User: A phenylalanine on one helix of my target is surrounded by hydrophobic side chains from a 69-residue minibinder. The target is a DUF3284 domain-containing protein from Ligilactobacillus.

Target: MMMKVKTKLNVSAEFLYQRLIQTALDDLSQELGYQAAASELAGAKYQAGNEEYKAAVTVLAVEQNQSYHYMVELAQGQLMRSYDLKKLGANQVELVYQSQLVAKNWLAKFELAISDFFLGWLKSYNYKKLLKQLELSYSL

Starting binder: MDIIKFLKKISGYNLKELIEAKKELDKQEAEFKSKSNGKSEEDIKILILYKGLRIALKIYIVEKQYQPI

Co-folded model of the target and the binder:
Amino acid sequence: MMMKVKTKLNVSAEFLYQRLIQTALDDLSQELGYQAAASELAGAKYQAGNEEYKAAVTVLAVEQNQSYHYMVELAQGQLMRSYDLKKLGANQVELVYQSQLVAKNWLAKFELAISDFFLGWLKSYNYKKLLKQLELSYSL
Amino acid sequence: MDIIKFLKKISGYNLKELIEAKKELDKQEAEFKSKSNGKSEEDIKILILYKGLRIALKIYIVEKQYQPI
Repeated sequence: MMMKVKTKLNVSAEFLYQRLIQTALDDLSQELGYQAAASELAGAKYQAGNEEYKAAVTVLAVEQNQSYHYMVELAQGQLMRSYDLKKLGANQVELVYQSQLVAKNWLAKFELAISDFFLGWLKSYNYKKLLKQLELSYSL
Repeated sequence: MDIIKFLKKISGYNLKELIEAKKELDKQEAEFKSKSNGKSEEDIKILILYKGLRIALKIYIVEKQYQPI
């Protein structure tokens, strides 16, 4: 199952990029015991999530204001995520978001199919709405 | 239960709201199971629907857990 959203947002690439990596920086900093720099994210592996949903995250690629790719090791399989940003202007960016949970086994594959049947298109639609709400929080 | 309206609503939920919605769904499923003997065609369809929704919410919660935006 793969979710892909491509949309234009009236925010700077810098604003969106910083929001994307901030959670990873906070989580990595907590793991290390000091404030991590963005340069330390590439290839980093750390624990993320709340107490019930702790999982190992591996940062696959980080390119300033352009990309943020990571993987999460889950009981169901590997959650692969990518955010790719194309600067369109000082206050406009194109986001390409991709999310895929690669099932580890047959039961997980079946559960993902059921989830896609009930929620597939609706998840993409509502994610676009969420991104537009983020746009509203942007302050020049 | 209006399934389409429910799905539209929860698809826009944040993580906390999804977890709460799953807890409520689990409660409703348990209540239905306690009242149903599971033999009628209508009851069987409803039980299958609850199971499908429970699985869908489980996966969606997992997907939301690690999303920075």

How do they fit together?

Model: That residue is target F118, touched by binder L7, L49, L53 and A56. The binder's third helix runs from there toward the target's strands, and its tail lies among target tyrosines. All structures and outcomes here come from computation, with no affinity measured.

User: Round 1 makes the binder mutations L53I/Q67I. What happens?

Model: Predicted affinity falls, so the starting design remains the running best. Binder position 53 still touches target F118, but I67 cannot make glutamine's hydrogen bond to target Y97 and lies against Y68, Y70 and Y83 instead. The whole binder also shifts, so neither mutation can be blamed alone.

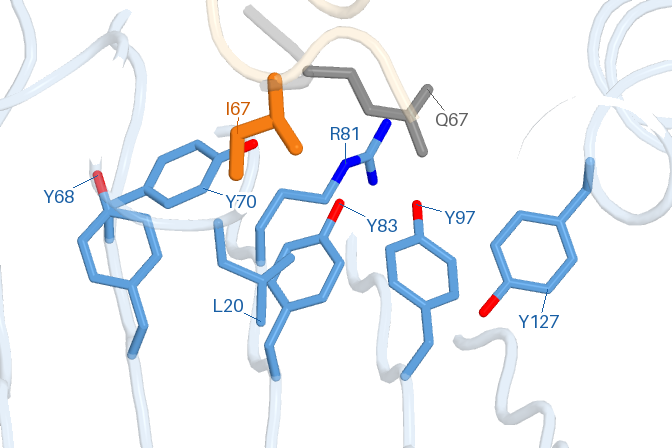
Q67I is shown with the old side chain gray, the new one orange, and target residues including Y70, Y83 and Y97 blue. In every panel, a dashed line is a polar contact in that particular model; the discussion ignores those that don't recur across predictions.

User: What about K51F/Q65Y in round 2?

Model: The pair is predicted to improve binding and is carried forward. Binder K51 has no steady partner, whereas F51 rests on target F110 and I114, plausibly covering a hydrophobic patch. Binder Y65 keeps glutamine's contact with target Y53, reaches G49 and hydrogen-bonds to N50.

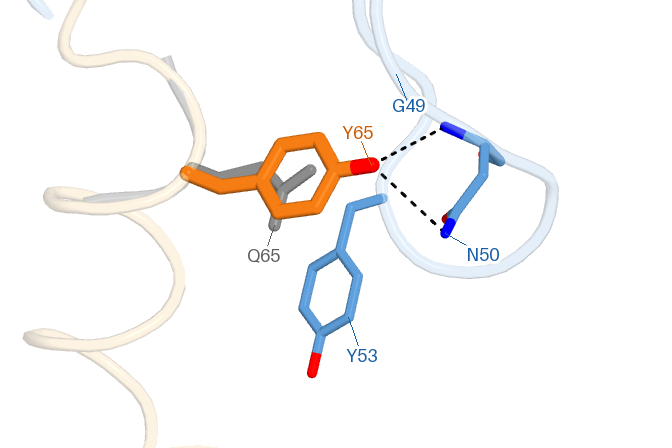
Q65Y is shown beside target G49, N50 and Y53.

User: And K8M/Y66F in round 3?

Model: They are predicted to be tolerated, with no real gain, and are not kept. Binder M8 only grazes target L122, where lysine packs. F66 loses the hydroxyl's bond to the target Y53 backbone but stays against A48, A55, V72 and L74, suggesting that the ring matters more.

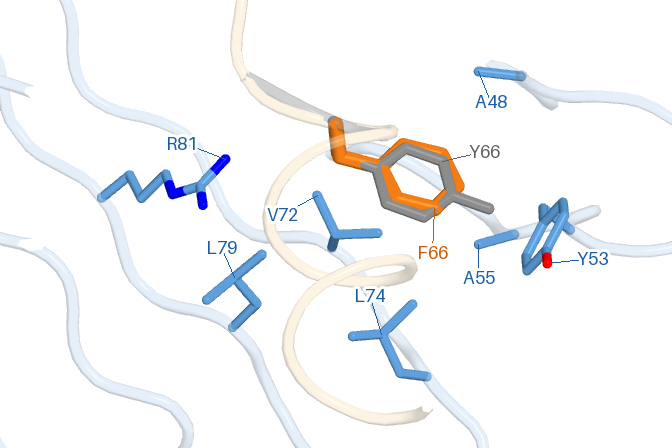
Y66F is shown among target A48, Y53, A55, V72 and L74.

User: How does round 4, I10T/F51I/Y60F/Q67S, fare?

Model: It is predicted to bind far worse. Binder T10 gives up target L119, I51 loses F110 and I114, and S67 loses the bond to Y97. Binder F60 keeps its neighbors and adds target N126. Shortening three side chains probably loosens several patches together.

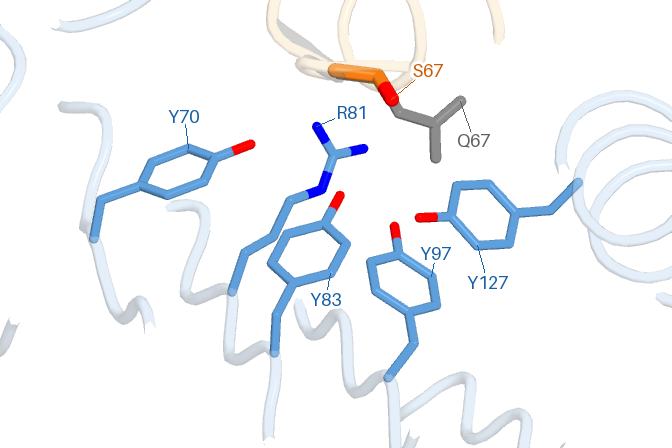
Q67S is shown with target R81, Y97 and Y127.

User: Round 5 tries S11K/Y60F/Y66F/P68T. What results?

Model: This set is computed to be favorable and becomes the running best. Binder K11, longer than serine, stretches along target W121 and Y125 as well as L122. F60 adds target L122 and N126 to L119 and K123, while F66 occupies tyrosine's pocket. T68 retains proline's packing and hydrogen-bonds to target Y70 and the L20 backbone. Threonine offers a hydroxyl and a backbone NH that proline lacks, which may help, though its share is not isolated.

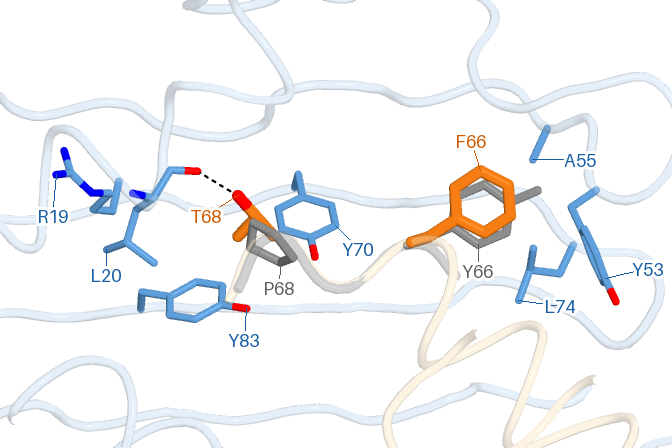
Y66F/P68T is shown with target L20, Y53, Y70 and Y83.

User: What does L7D/I55V/I59V/Q67K do in round 6?

Model: Predicted affinity falls sharply, and no reliable bound arrangement emerges. In the running best, binder I55 and I59 cover target E111, L112, I114 and S115. Trimming both may weaken that packing, while D7 would bring a charge near hydrophobic target F118, and K67 a like charge near target R81.

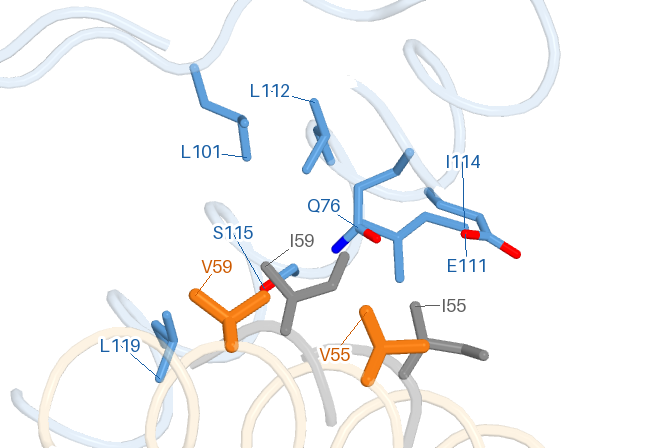
I55V/I59V is shown with target E111, L112, I114 and S115.

User: And round 7, L7M/I55L/I61T/F66V?

Model: The combination is computed to be unfavorable. Binder M7 gains packing around target F118, L55 trades I114 for Q76 and S115, and T61 still meets target Y53. V66 loses the ring's contacts with target A48, Y53, A55 and L74, along with its backbone hydrogen bonds. An underfilled pocket is one plausible cause.

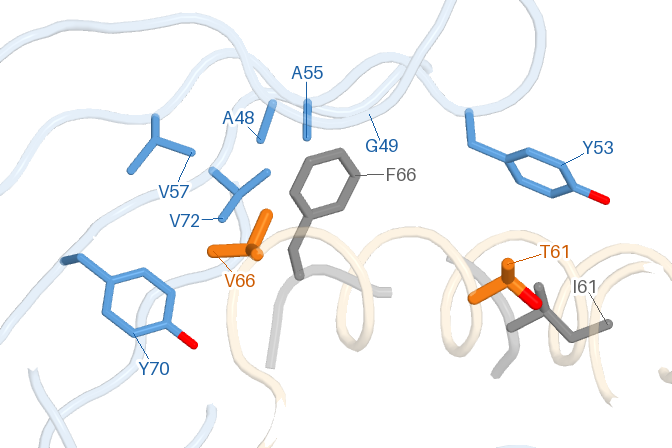
I61T/F66V is shown with target Y53, V57, Y70 and V72.

User: Round 8 is I19V/L53H. How does it compare?

Model: It is predicted to be severely damaging, leaving the binder's placement uncertain. Binder I19 only brushes target Y53 beforehand, whereas binder L53 sits against target F118. A polar histidine may suit that hydrophobic contact poorly, although either mutation could disturb the binder's fold.

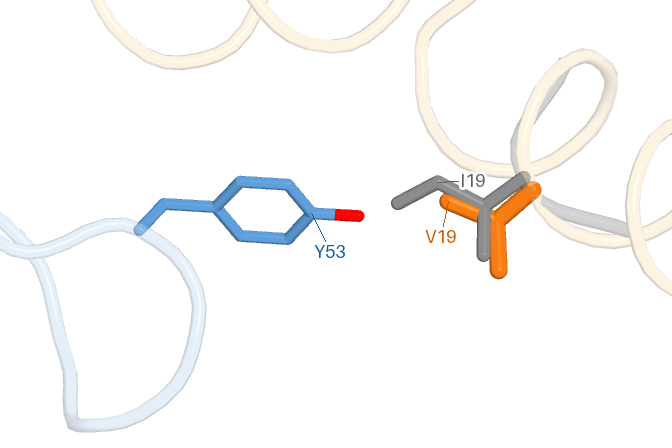
I19V is shown near target Y53, with the variant laid onto the earlier design's pose.

User: What follows from E63M/F66Y in round 9?

Model: The variant is predicted to bind worse. Binder M63 touches target M1 and L101 but forfeits glutamate's salt bridge to K123. Y66 regains its bond to the target Y53 backbone. Since the two rings seem interchangeable in round 3, the missing charge is the likelier cause.

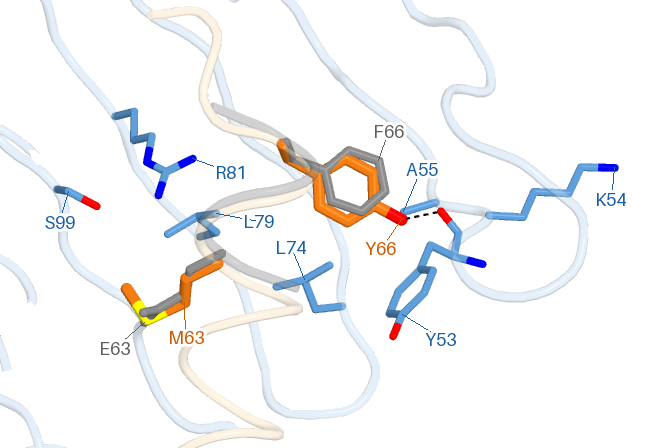
E63M/F66Y is shown with target Y53, L74, L79 and R81.

User: And I3Y/F66L in round 10?

Model: These are predicted to impair binding greatly, with no dependable model of the complex. They put a larger side chain where binder I3 meets target F118 and remove the ring from the pocket at target A55 and V72. Either could be responsible.

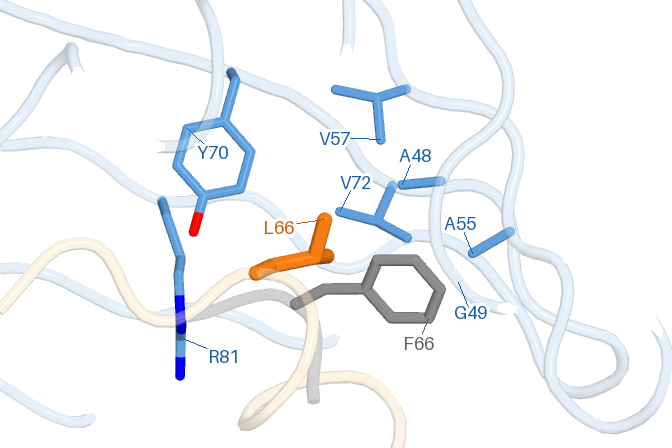
F66L is shown among target A48, A55, Y70 and V72.

User: What about round 11, G12Q/Y65L?

Model: Predicted affinity falls. Binder Q12 loses glycine's backbone hydrogen bond to target K129 and finds no firm substitute. L65 still lies on the target loop at G49 and Y53, but binder F66 slips away from Y53. Both losses may contribute.

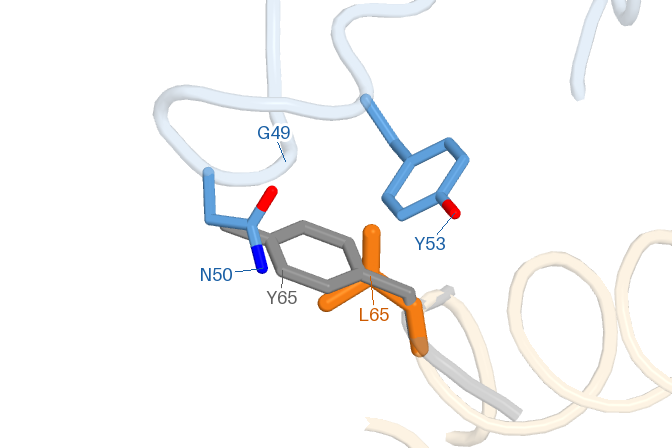
Y65L is shown beside target G49, N50 and Y53.

User: Round 12 brings G12D/K64L. What happens?

Model: Predicted affinity rises, and both mutations join the running best. Binder D12 keeps the backbone bond to target K129, adds a salt bridge to it and hydrogen-bonds to Y125. L64 gives up lysine's bond to target N126 and only skims the surface. The new charge pair is an appealing explanation, but it is not tested alone.

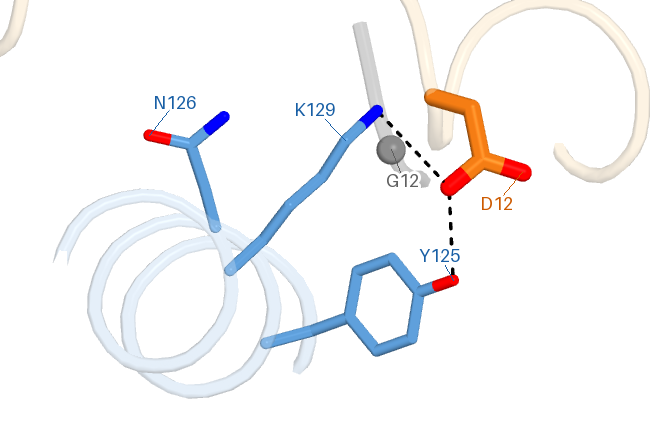
G12D is shown with target Y125, N126 and K129.

User: How about D12A/E63Q in round 13?

Model: That pair is computed to be unfavorable. Binder A12 loses the bonds to target Y125 and K129. Q63 preserves glutamate's packing on target L79 and L101 and its backbone bond to R81, but not the salt bridge to K123. This suggests that at least one of the acidic side chains matters.

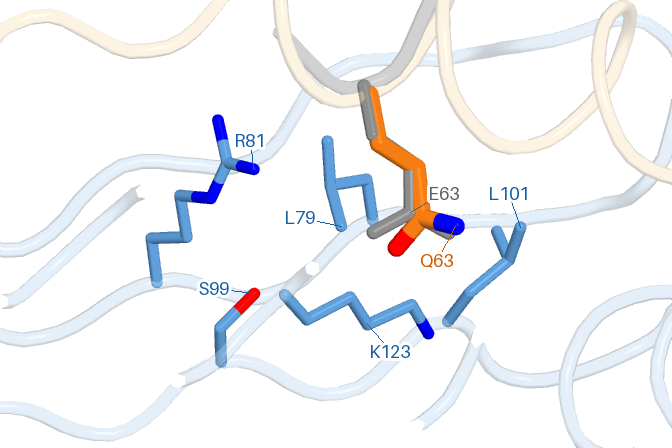
E63Q is shown with target L79, R81, L101 and K123.

User: And round 14, I10M/F66Y?

Model: It is predicted to bind worse. Binder M10 reaches target L119, where I10 has no steady contact, and Y66 bonds to the target Y53 backbone. Elsewhere, binder L7 leaves target W121 and K11 loses its bond to Y125. These mixed changes do not clearly explain the result.

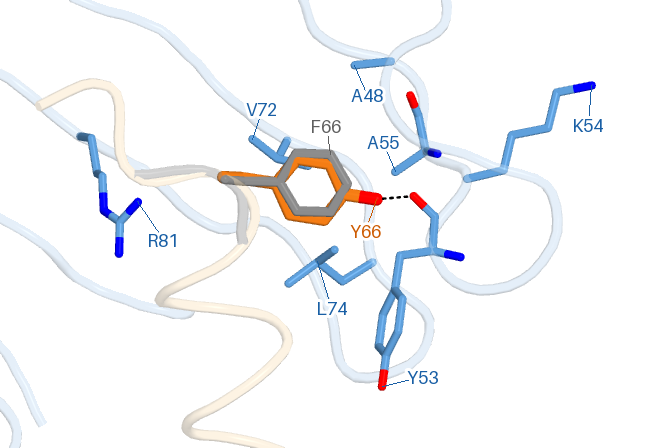
F66Y is shown with target A48, Y53, A55 and L74.

User: What does K58E/F66Y do in round 15?

Model: It is predicted to be strongly damaging. Binder K58 forms a salt bridge with target E111, whereas E58 has no lasting partner and would presumably be repelled. Neighboring binder I55 and I59 also lose contacts on that target helix. Y66 stays in its pocket, so the charge reversal is the main suspect.

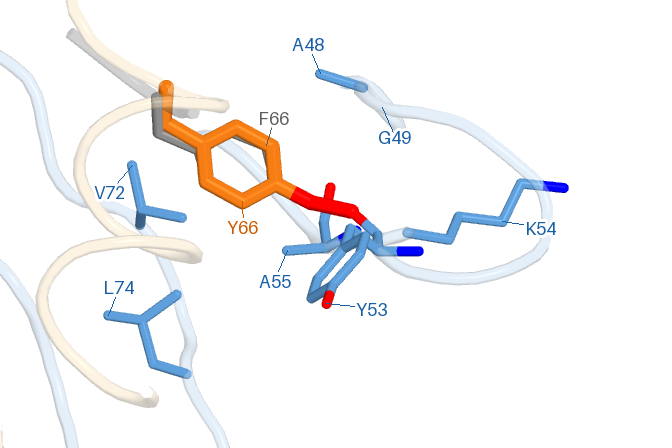
F66Y is shown with target Y53, K54, A55 and V72.

User: Round 16 makes A56G/Y65Q. What changes?

Model: Predicted affinity holds about level, and the running best stays. Binder G56 loosens alanine's contact with target S115 and L119, while Q65 keeps target Y53 but drops G49. This hints that F51 matters more than Y65 in round 2, without proving it.

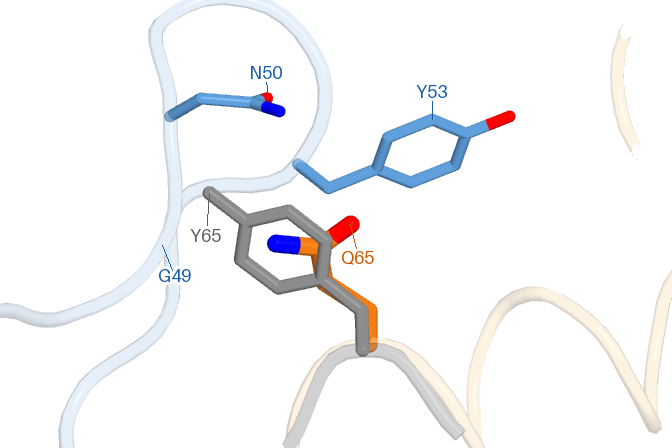
Y65Q is shown beside target G49, N50 and Y53.

User: And L7V/V62E/E63K/F66L in round 17?

Model: The set is computed to be highly unfavorable, and the binder cannot be placed with confidence. Judging from the old contacts, E62 would put a charge against target L74, and K63 would face the like charge of target K123. V7 and L66 also shrink side chains that meet target W121 and the A55 pocket.

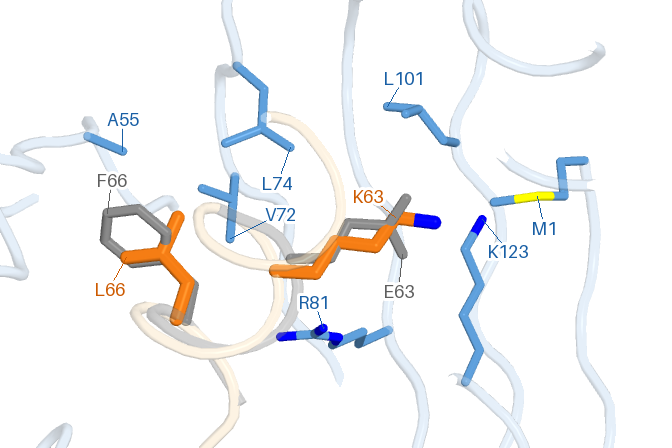
E63K/F66L is shown with target A55, L74, R81 and K123.

User: What about G52I/F66Y in round 18?

Model: They are predicted to be tolerated, without advantage, and are not adopted. Binder I52 packs against target F118, which glycine scarcely reaches, but binder I3, L49 and L53 lose that ring, perhaps an even trade. Y66 again bonds to the target Y53 backbone with no evident benefit.

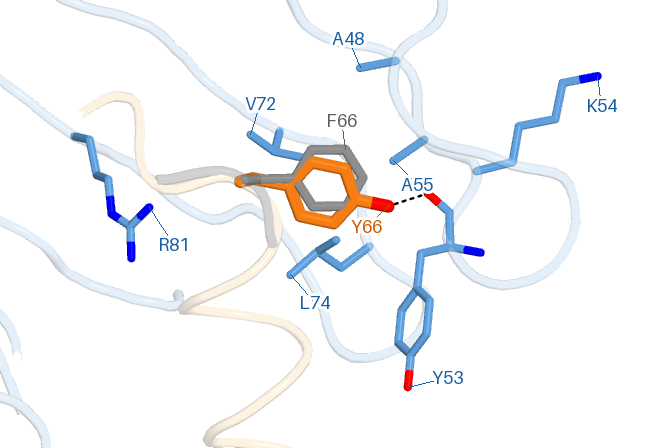
F66Y is shown with target Y53, A55, V72 and R81.

User: Which design is best overall?

Model: The round 12 design, which is predicted to bind far better than the start and has a confidently modelled interface. It carries S11K/G12D/K51F/Y60F/K64L/Q65Y/Y66F/P68T.

Final binder: MDIIKFLKKIKDYNLKELIEAKKELDKQEAEFKSKSNGKSEEDIKILILYFGLRIALKIFIVELYFQTI

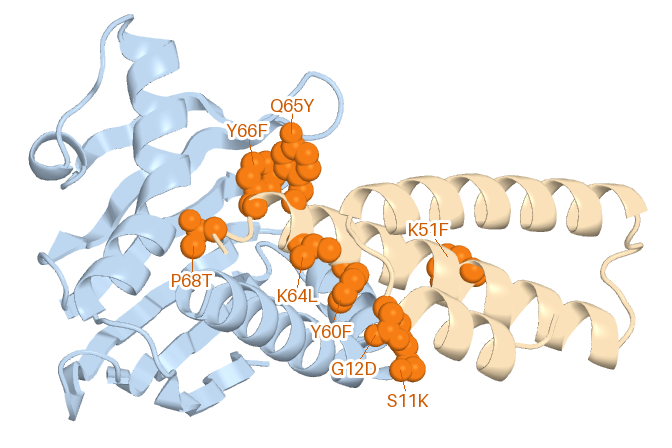
The final complex shows the target pale blue, the binder pale orange, and side chains that differ from the start as orange spheres.

User: So what does this target want from a binder?

Model: The predictions favor hydrophobic cover along the target's helical surface from I114 through F118 to L122, supplied by binder F51, L53, I55, I59 and F60. Around it, they favor complementary charges: binder K58 with target E111, E63 with K123, and D12 with K129.

Toward the strands, they favor an aromatic ring at binder position 66, with no apparent need for a hydroxyl, followed by hydrogen-bonding Q67 and T68 and hydrophobic I69. Binder position 65 seems more forgiving.

Because the mutations come in groups, these preferences are inferences. The predictions argue against neutralizing or reversing the paired charges, placing polar groups against target F118 or L74, and replacing the ring at binder position 66 with a smaller aliphatic side chain.